Researcher: The target is a carrier domain-containing protein from Myroides, and the stretch shown may be just one domain of it.
Target sequence: MQLVRQLEKDFQLSVASDLIFNAQTAEELVVETQFFLEKVAVNTPAKFSSLLYRIDVAEADINNLQAGNLAEYLEQVTFLVLKREFQKVYIRNTL
The binder is a nanobody, with residues numbered sequentially along the chain shown.
Starting binder sequence: QVQLQESGGGLVQPGGSLRLSCAASGTISDIDIMGWYRQAPGKERELVASIFPNGVTNYAESVEGRFTISRDNVKNTLYLQMNSLKPEDTAMYYCRDEFSDSWGQGTQVTVSS

In silico complex, binder last:
């Protein structure tokens, strides 16, 4: 799945070169992406910042998030990450 | 480029409180995560607290409920309010701008009777 490969590329470049996504369905991908984002944000926030920059999540979208805790924040960031990564794949494939 | 300067460290008795400040020269981006780290003698530097864009925070388990990170974007200043201090909190405390990988010089906190 091209989306999974795009996510792997961006996560490997910013977080860990051996990071692998195992998701086979869209629902699994959301869960796995959020899991990795939570681990990175909690343990290595510098890599989290680098990752969001690499994925090119819009600063305005981040600043407009409404979240009362870290879990809610990261759930919304997961959506923004997946949206942006999907846009990159879509643009690459547009005829 | 961000330059960071910590202050507010000192000697305090167990159960006491301190407030650390970290003044930034330059503009802290709204997307920047800021953090407080500490390093005790003979130990590796460890993350204590993080503040994310729009004010969401995260804490190491060892300090949760006792420490509060906050940020004043008008003053370009990061704070760490430390309450109910314990001897194991004794360390050099550093602030960090996670995106630019900028560190302050550190401020010593010593908790001793």
């Amino acid at each position: 799945m091209q989306l999974v490969r795009q996510l792997e590329k961006d996560f490997q470049l910013s977080v860990a070169s051996d990071l692998i996504f195992n998701a086979q369905t869209a629902e699994e991908l959301v869960v796995e992406t959020q899991f990795f984002l939570e681990k990175v944000a909690v343990n290595t926030p510098a890599k989290f910042s680098s990752l969001l920059y690499r994925i090119d999540v819009a600063e305005a979208d981040i600043n407009n998030l409404q979240a009362g805790n870290l879990a809610e924040y990261l759930e919304q960031v997961t959506f923004l990450v997946l949206k942006r990564e999907f846009q990159k794949v879509y643009i690459r494939n547009t005829l | 480029q961000v330059q960071l300067q910590e202050s507010g460290g000192g000697l305090v008795q167990p159960g006491g409180s301190l407030r650390l400040s970290c003044a930034a020269s330059g503009t802290i981006s709204d997307i920047d995560i800021m953090g407080w780290y500490r390093q005790a003698p003979g130990k590796e530097r460890e993350l204590v607290a993080s503040i994310f864009p729009n004010g969401v925070t995260n804490y190491a388990e060892s300090v949760e409920g006792r420490f509060t990170i906050s940020r004043d974007n008008v003053k370009n200043t990061l704070y760490l309010q430390m309450n109910s201090l314990k001897p194991e909190d004794t360390a050099m405390y550093y602030c960090r701008d996670e995106f630019s990988d900028s560190w302050g010089q550190g401020t010593q906190v010593t908790v001793s009777s």
Where on the target does it sit?

Modeller: On a mostly helical surface with a greasy centre. Target residues A41, P45, A46, F48, I62, L70 and Y73 offer nonpolar or aromatic contact, while S49, E59, N63 and N69 add polar spots. In the starting model, the binder's CDR1 lies near P45, F48, E59 and N63. Its CDR2 covers A41, F48, I62, L70 and Y73, and its CDR3 reaches P45, A46, S49 and Y53. Both the interfaces and the verdicts on binding come from computation, with models generated and then scored; none of it is measured.

Researcher: Start with CDR2. Binder N54 rests against the target's Y73. What does N54->W do?

Modeller: Predicted affinity falls sharply, so the starting design remains the baseline. The model finds no placement for W54 that can be trusted, so its new contacts can't be read. Tryptophan is far larger than asparagine, and the likely problem is fitting that bulk here.

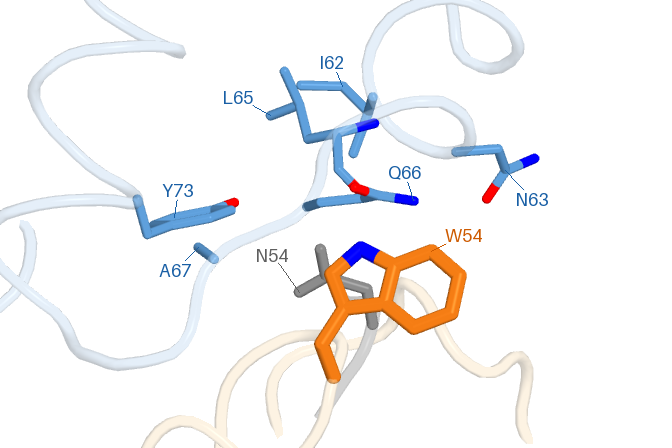
Binder change N54->W, with the old side chain in gray, the new one in orange and target residues I62, N63, L65, Q66, A67 and Y73 in blue. In every panel, a dashed line is a polar contact in that particular model; the description keeps to bonds found in a majority of the models.

Researcher: In CDR1, binder I33 sits against P45 and F48 of the target. How does I33->L fare?

Modeller: It scores far below the baseline, which stays as it is. I33 fills a nonpolar spot, and L33 has no reliable modelled position there. Leucine matches isoleucine in size and greasiness, so neither explains the drop; the different branching of the side chain may matter.

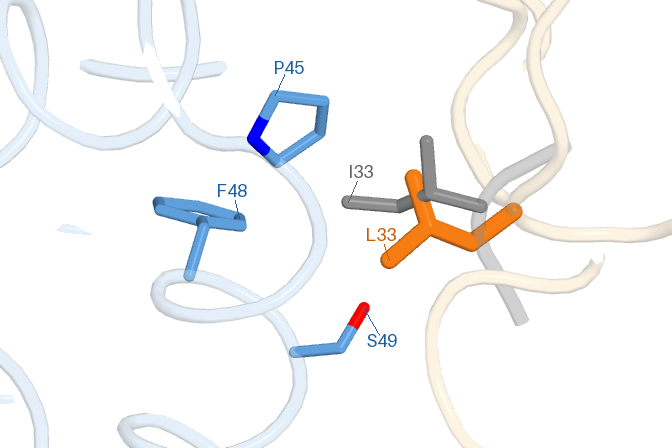
Binder change I33->L, laid onto the earlier design's pose, with target residues P45, F48 and S49.

Researcher: Also in CDR1, binder I31 leans on the target's E59. What about I31->G?

Modeller: This variant ranks better and becomes the baseline. G31 only grazes E59 and N63, and two contacts elsewhere go too: I33 no longer rests on P45, nor N54 on Y73. The gain therefore doesn't come from more contact. One inference is that a greasy side chain is a poor partner for the charged E59, so removing it costs little.

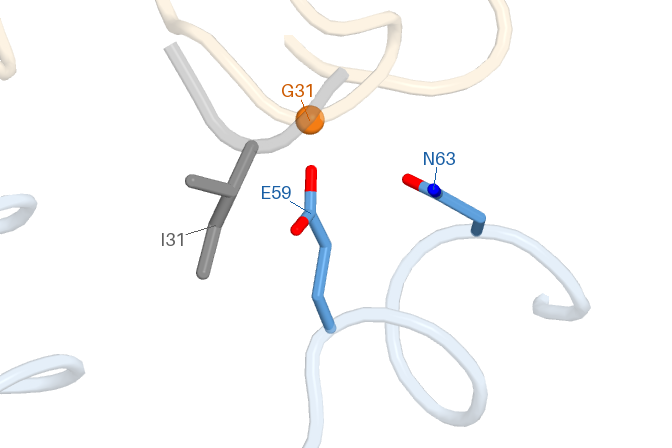
Binder change I31->G, beside target residues E59 and N63.

Researcher: On to CDR3, where binder R96 has only a light touch on the target's A46. What happens with R96->E?

Modeller: Predicted affinity drops a long way, and the baseline is unchanged. The change swaps a positive charge for a negative one, and the model can't place the variant dependably. So slight a contact with A46 doesn't account for so large a loss.

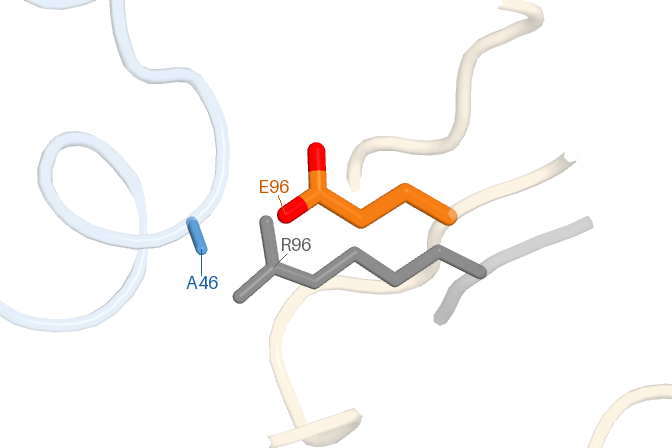
Binder change R96->E, near target residue A46.

Researcher: Does a nonpolar residue do any better there, as in R96->I?

Modeller: No, R96->I also ranks far worse, and the baseline holds. I96 keeps no lasting contact with the target, but R96 had little to lose. Both replacements remove the positive charge, which may be what counts, though the contacts don't show why.

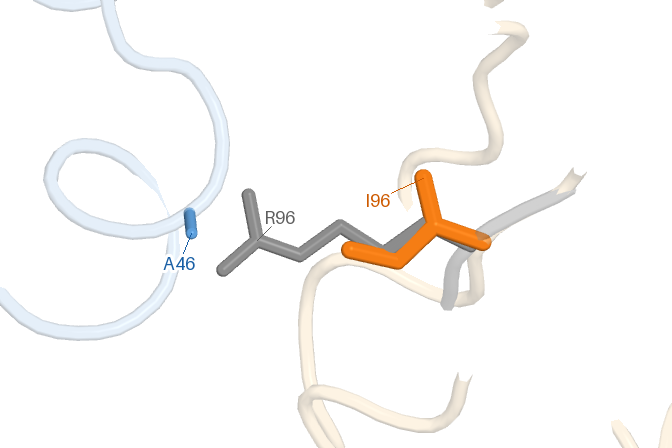
Binder change R96->I, near target residue A46.

Researcher: Binder E98, also in CDR3, lies against P45 and A46, and its side chain hydrogen-bonds to the backbone of A46. How does E98->Y compare?

Modeller: Its predicted affinity is much lower, so E98 stays in the baseline. With no dependable pose for Y98, its contacts can't be compared directly. Tyrosine is bulkier than glutamate and lacks its negative charge, and either difference could disturb this spot.

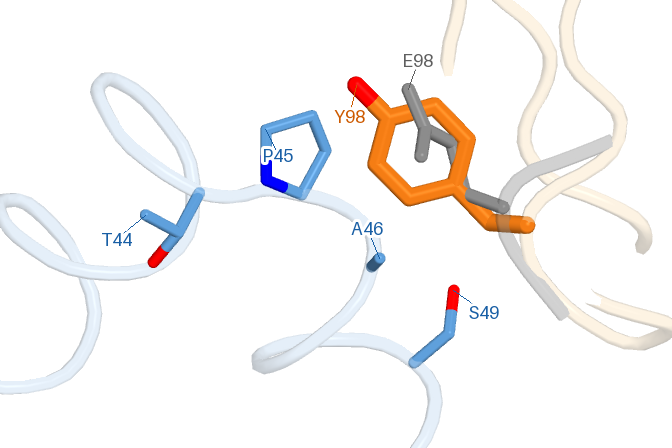
Binder change E98->Y, laid onto the earlier design's pose, with target residues T44, P45, A46 and S49.

Researcher: Back to binder position 54. In the current baseline, the N54 side chain hydrogen-bonds to the backbone of the target's N63 and L65. What does N54->A do?

Modeller: Predicted affinity rises, and A54 joins the baseline. The hydrogen bonds disappear, leaving only light touches on L65 and A67, so the contact list alone would not suggest a gain. Perhaps a small nonpolar side chain suits this partly greasy surface better than a polar one.

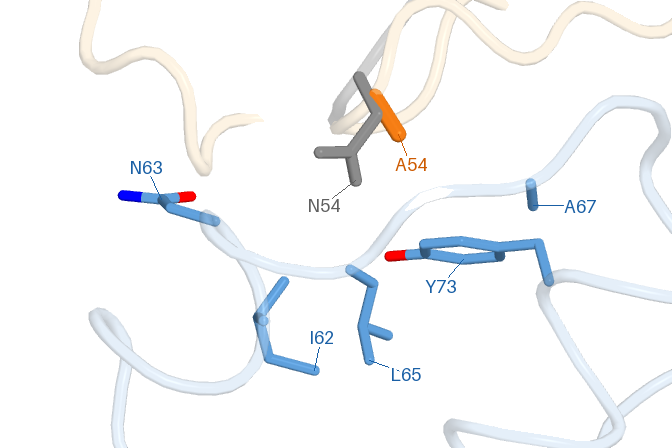
Binder change N54->A, with target residues I62, N63, L65, A67 and Y73.

Researcher: And at binder E98, with its hold on P45 and A46, what about E98->P?

Modeller: This one scores far below the baseline, which is kept. Proline has no charge and no side-chain group to hydrogen-bond to A46's backbone, a plausible part of the loss. The variant's pose is too uncertain to say more.

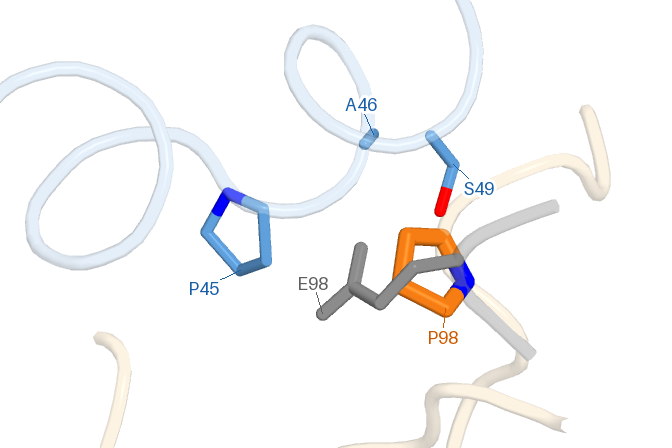
Binder change E98->P, laid onto the earlier design's pose, with target residues P45, A46 and S49.

Researcher: Binder S50, in CDR2, just brushes the target's P45. Does S50->G matter?

Modeller: Yes, predicted affinity falls steeply, and S50 stays. G50 makes no steady contact with the target, yet S50 made hardly any. The contacts don't explain a drop of this size.

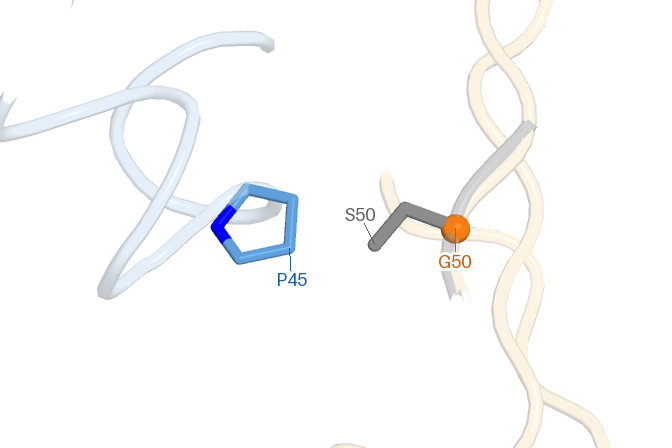
Binder change S50->G, near target residue P45.

Researcher: Suppose binder position 98 becomes purely greasy, with E98->I?

Modeller: It ranks far worse, and the baseline remains. I98 still rests against P45 and A46, but the hydrogen bond to A46's backbone is gone, and neighbouring F99 loses its contact with Y53. Since the nonpolar contact survives, the lost polar interaction is a likely contributor.

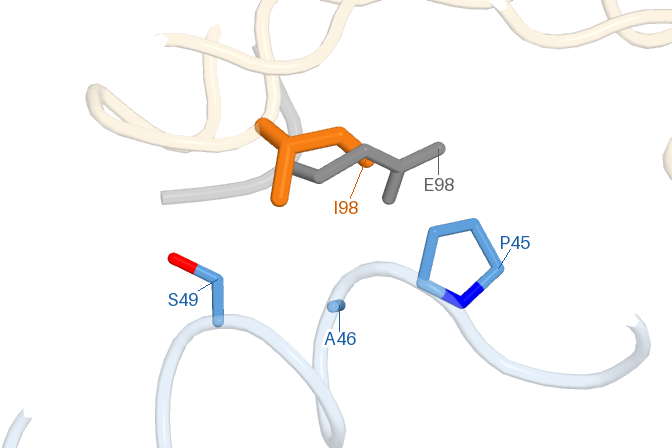
Binder change E98->I, with target residues P45, A46 and S49.

Researcher: Binder T57, in CDR2, sits at the edge, glancing against the target's L70. What does T57->D change?

Modeller: Almost nothing: predicted affinity is about level with the baseline, so T57 is retained. D57 has the same faint touch on L70. The added negative charge probably has little to act on in the target here.

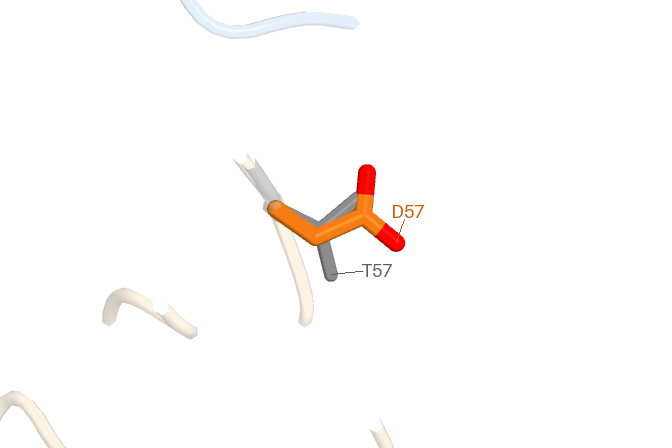
Binder change T57->D, with no target residue close enough to be drawn.

Researcher: In CDR1, binder S29 hydrogen-bonds to the target's E59. Is that bond missed in S29->A?

Modeller: Apparently not, since the variant ranks about the same; the baseline is left as it was. A29 can only brush E59, because its side chain has no polar group to bond with. The inference is that this hydrogen bond adds little to predicted affinity.

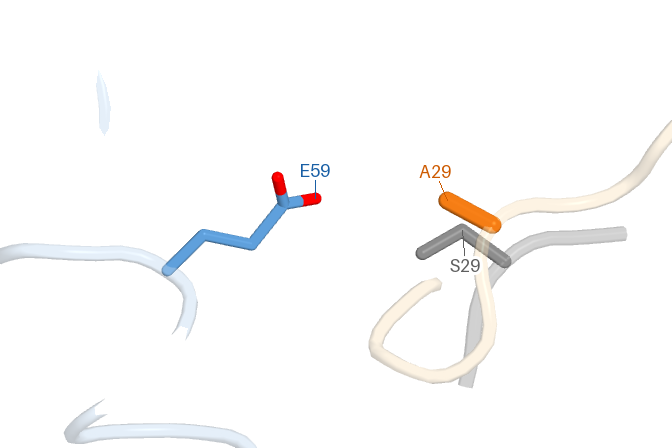
Binder change S29->A, beside target residue E59.

Researcher: Now two changes together, A54->V in CDR2 and D101->E in CDR3. A54 lightly touches the target's L65 and A67, while D101 has no steady contact. How does the pair do?

Modeller: The pair scores above the baseline and replaces it. V54 now rests against N63 and Y73, and E101 reaches A46. Both longer side chains gain contact, which may help, but the two changes were made together, so the improvement can't be assigned to either.

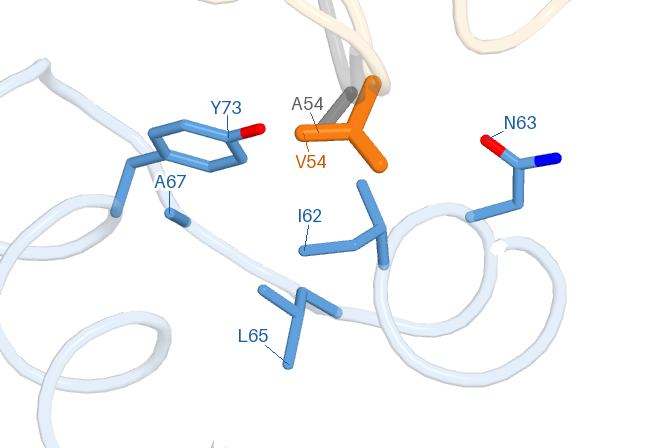
Close-up of binder change A54->V, made together with D101->E, showing target residues I62, N63, L65, A67 and Y73.

Researcher: Binder F52, in CDR2, touches A41, F48, L70 and Y73 of the target. What if F52->G strips that side chain away?

Modeller: Predicted affinity falls sharply, and F52 stays in the baseline. The model has no trustworthy pose for the variant. Glycine can't replace a large aromatic side chain among these mostly nonpolar residues, which is the likely reason.

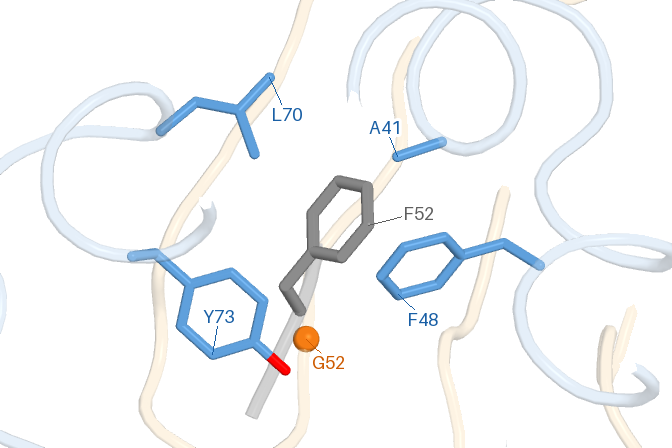
Binder change F52->G, laid onto the earlier design's pose, with target residues A41, F48, L70 and Y73.

Researcher: V54 now touches the target's N63 and Y73. Would a slightly larger greasy residue, V54->L, shift anything?

Modeller: The contacts shift, but predicted affinity stays about even, so V54 is kept. L54 holds N63 and trades Y73 for L65. The binder's D32 also no longer sits close to E59, a residue of like charge, though easing that brings no visible gain. Valine and leucine are both modest nonpolar side chains, and the spot seems to accept either.

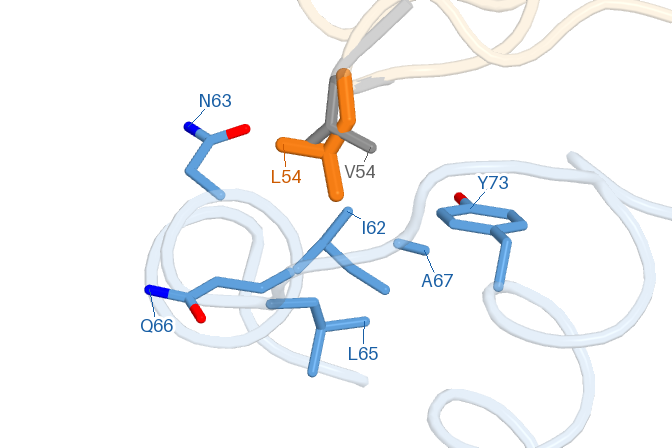
Binder change V54->L, with target residues I62, N63, L65, Q66, A67 and Y73.

Researcher: Another pair, both in CDR3: E98->D and F99->D. E98 holds P45 and A46, and F99 lies against S49 and Y53 of the target. What is the result?

Modeller: Predicted affinity is lower, and the baseline stands. D98 keeps its contact with P45 and A46 but loses the hydrogen bond to A46's backbone. D99 gains a hydrogen bond to S49 but gives up the aromatic contact with Y53, and E101 comes away from A46. Shorter reach at 98 and lost aromatic surface at 99 could both contribute; the paired test can't separate them.

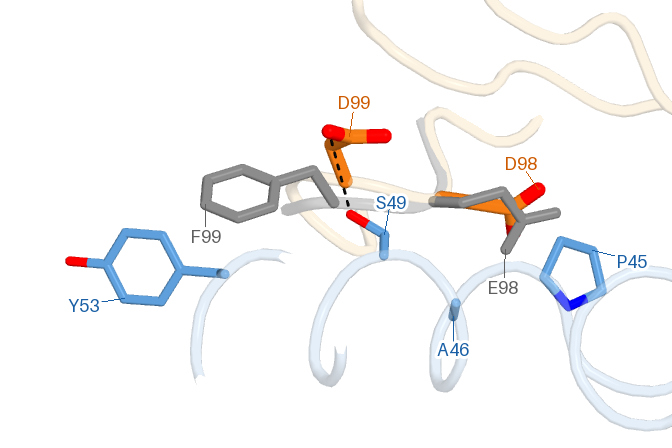
Binder changes E98->D and F99->D, with target residues P45, A46, S49 and Y53.

Researcher: Which design comes out on top?

Modeller: The baseline carrying I31->G, N54->V (by way of alanine) and D101->E. It ranks far better than the starting design, and its modelled interface is confident.
Best design's sequence: QVQLQESGGGLVQPGGSLRLSCAASGTISDGDIMGWYRQAPGKERELVASIFPVGVTNYAESVEGRFTISRDNVKNTLYLQMNSLKPEDTAMYYCRDEFSESWGQGTQVTVSS

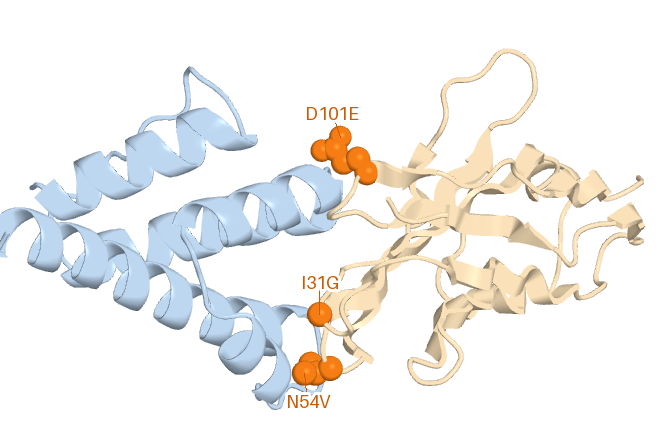
The whole complex, with the target in pale blue, the binder in pale orange and the side chains that differ from the starting design as orange spheres.

Researcher: So what does this target want from a binder?

Modeller: The predictions favor a greasy core with a well-placed polar anchor. In CDR2, keep a large aromatic at 52 against A41, F48, L70 and Y73; glycine is the only alternative tried. At 54, a small or mid-sized nonpolar residue suits the surface near N63 and Y73, while tryptophan fares badly. In CDR1, keep isoleucine at 33 beside F48, since even leucine is predicted to do much worse, and prefer glycine to isoleucine at 31, near E59.

In CDR3, keep glutamate at 98: it combines contact with P45 and A46 and a hydrogen bond to A46's backbone, and no replacement tried matches it. An aromatic at 99 looks sensible against S49 and Y53, but it was replaced only alongside 98. Glutamate at 101 is promising for its contact with A46, though its own share is unproven.

Avoid altering R96 or S50 without good cause; the predicted losses are large even though the contacts don't explain them. Positions 29 and 57 tolerate the single change tried at each. L47, P53, V56 and N58 also touch the target, but they were never varied, so their importance is open. Whether any of these designs really binds remains unknown.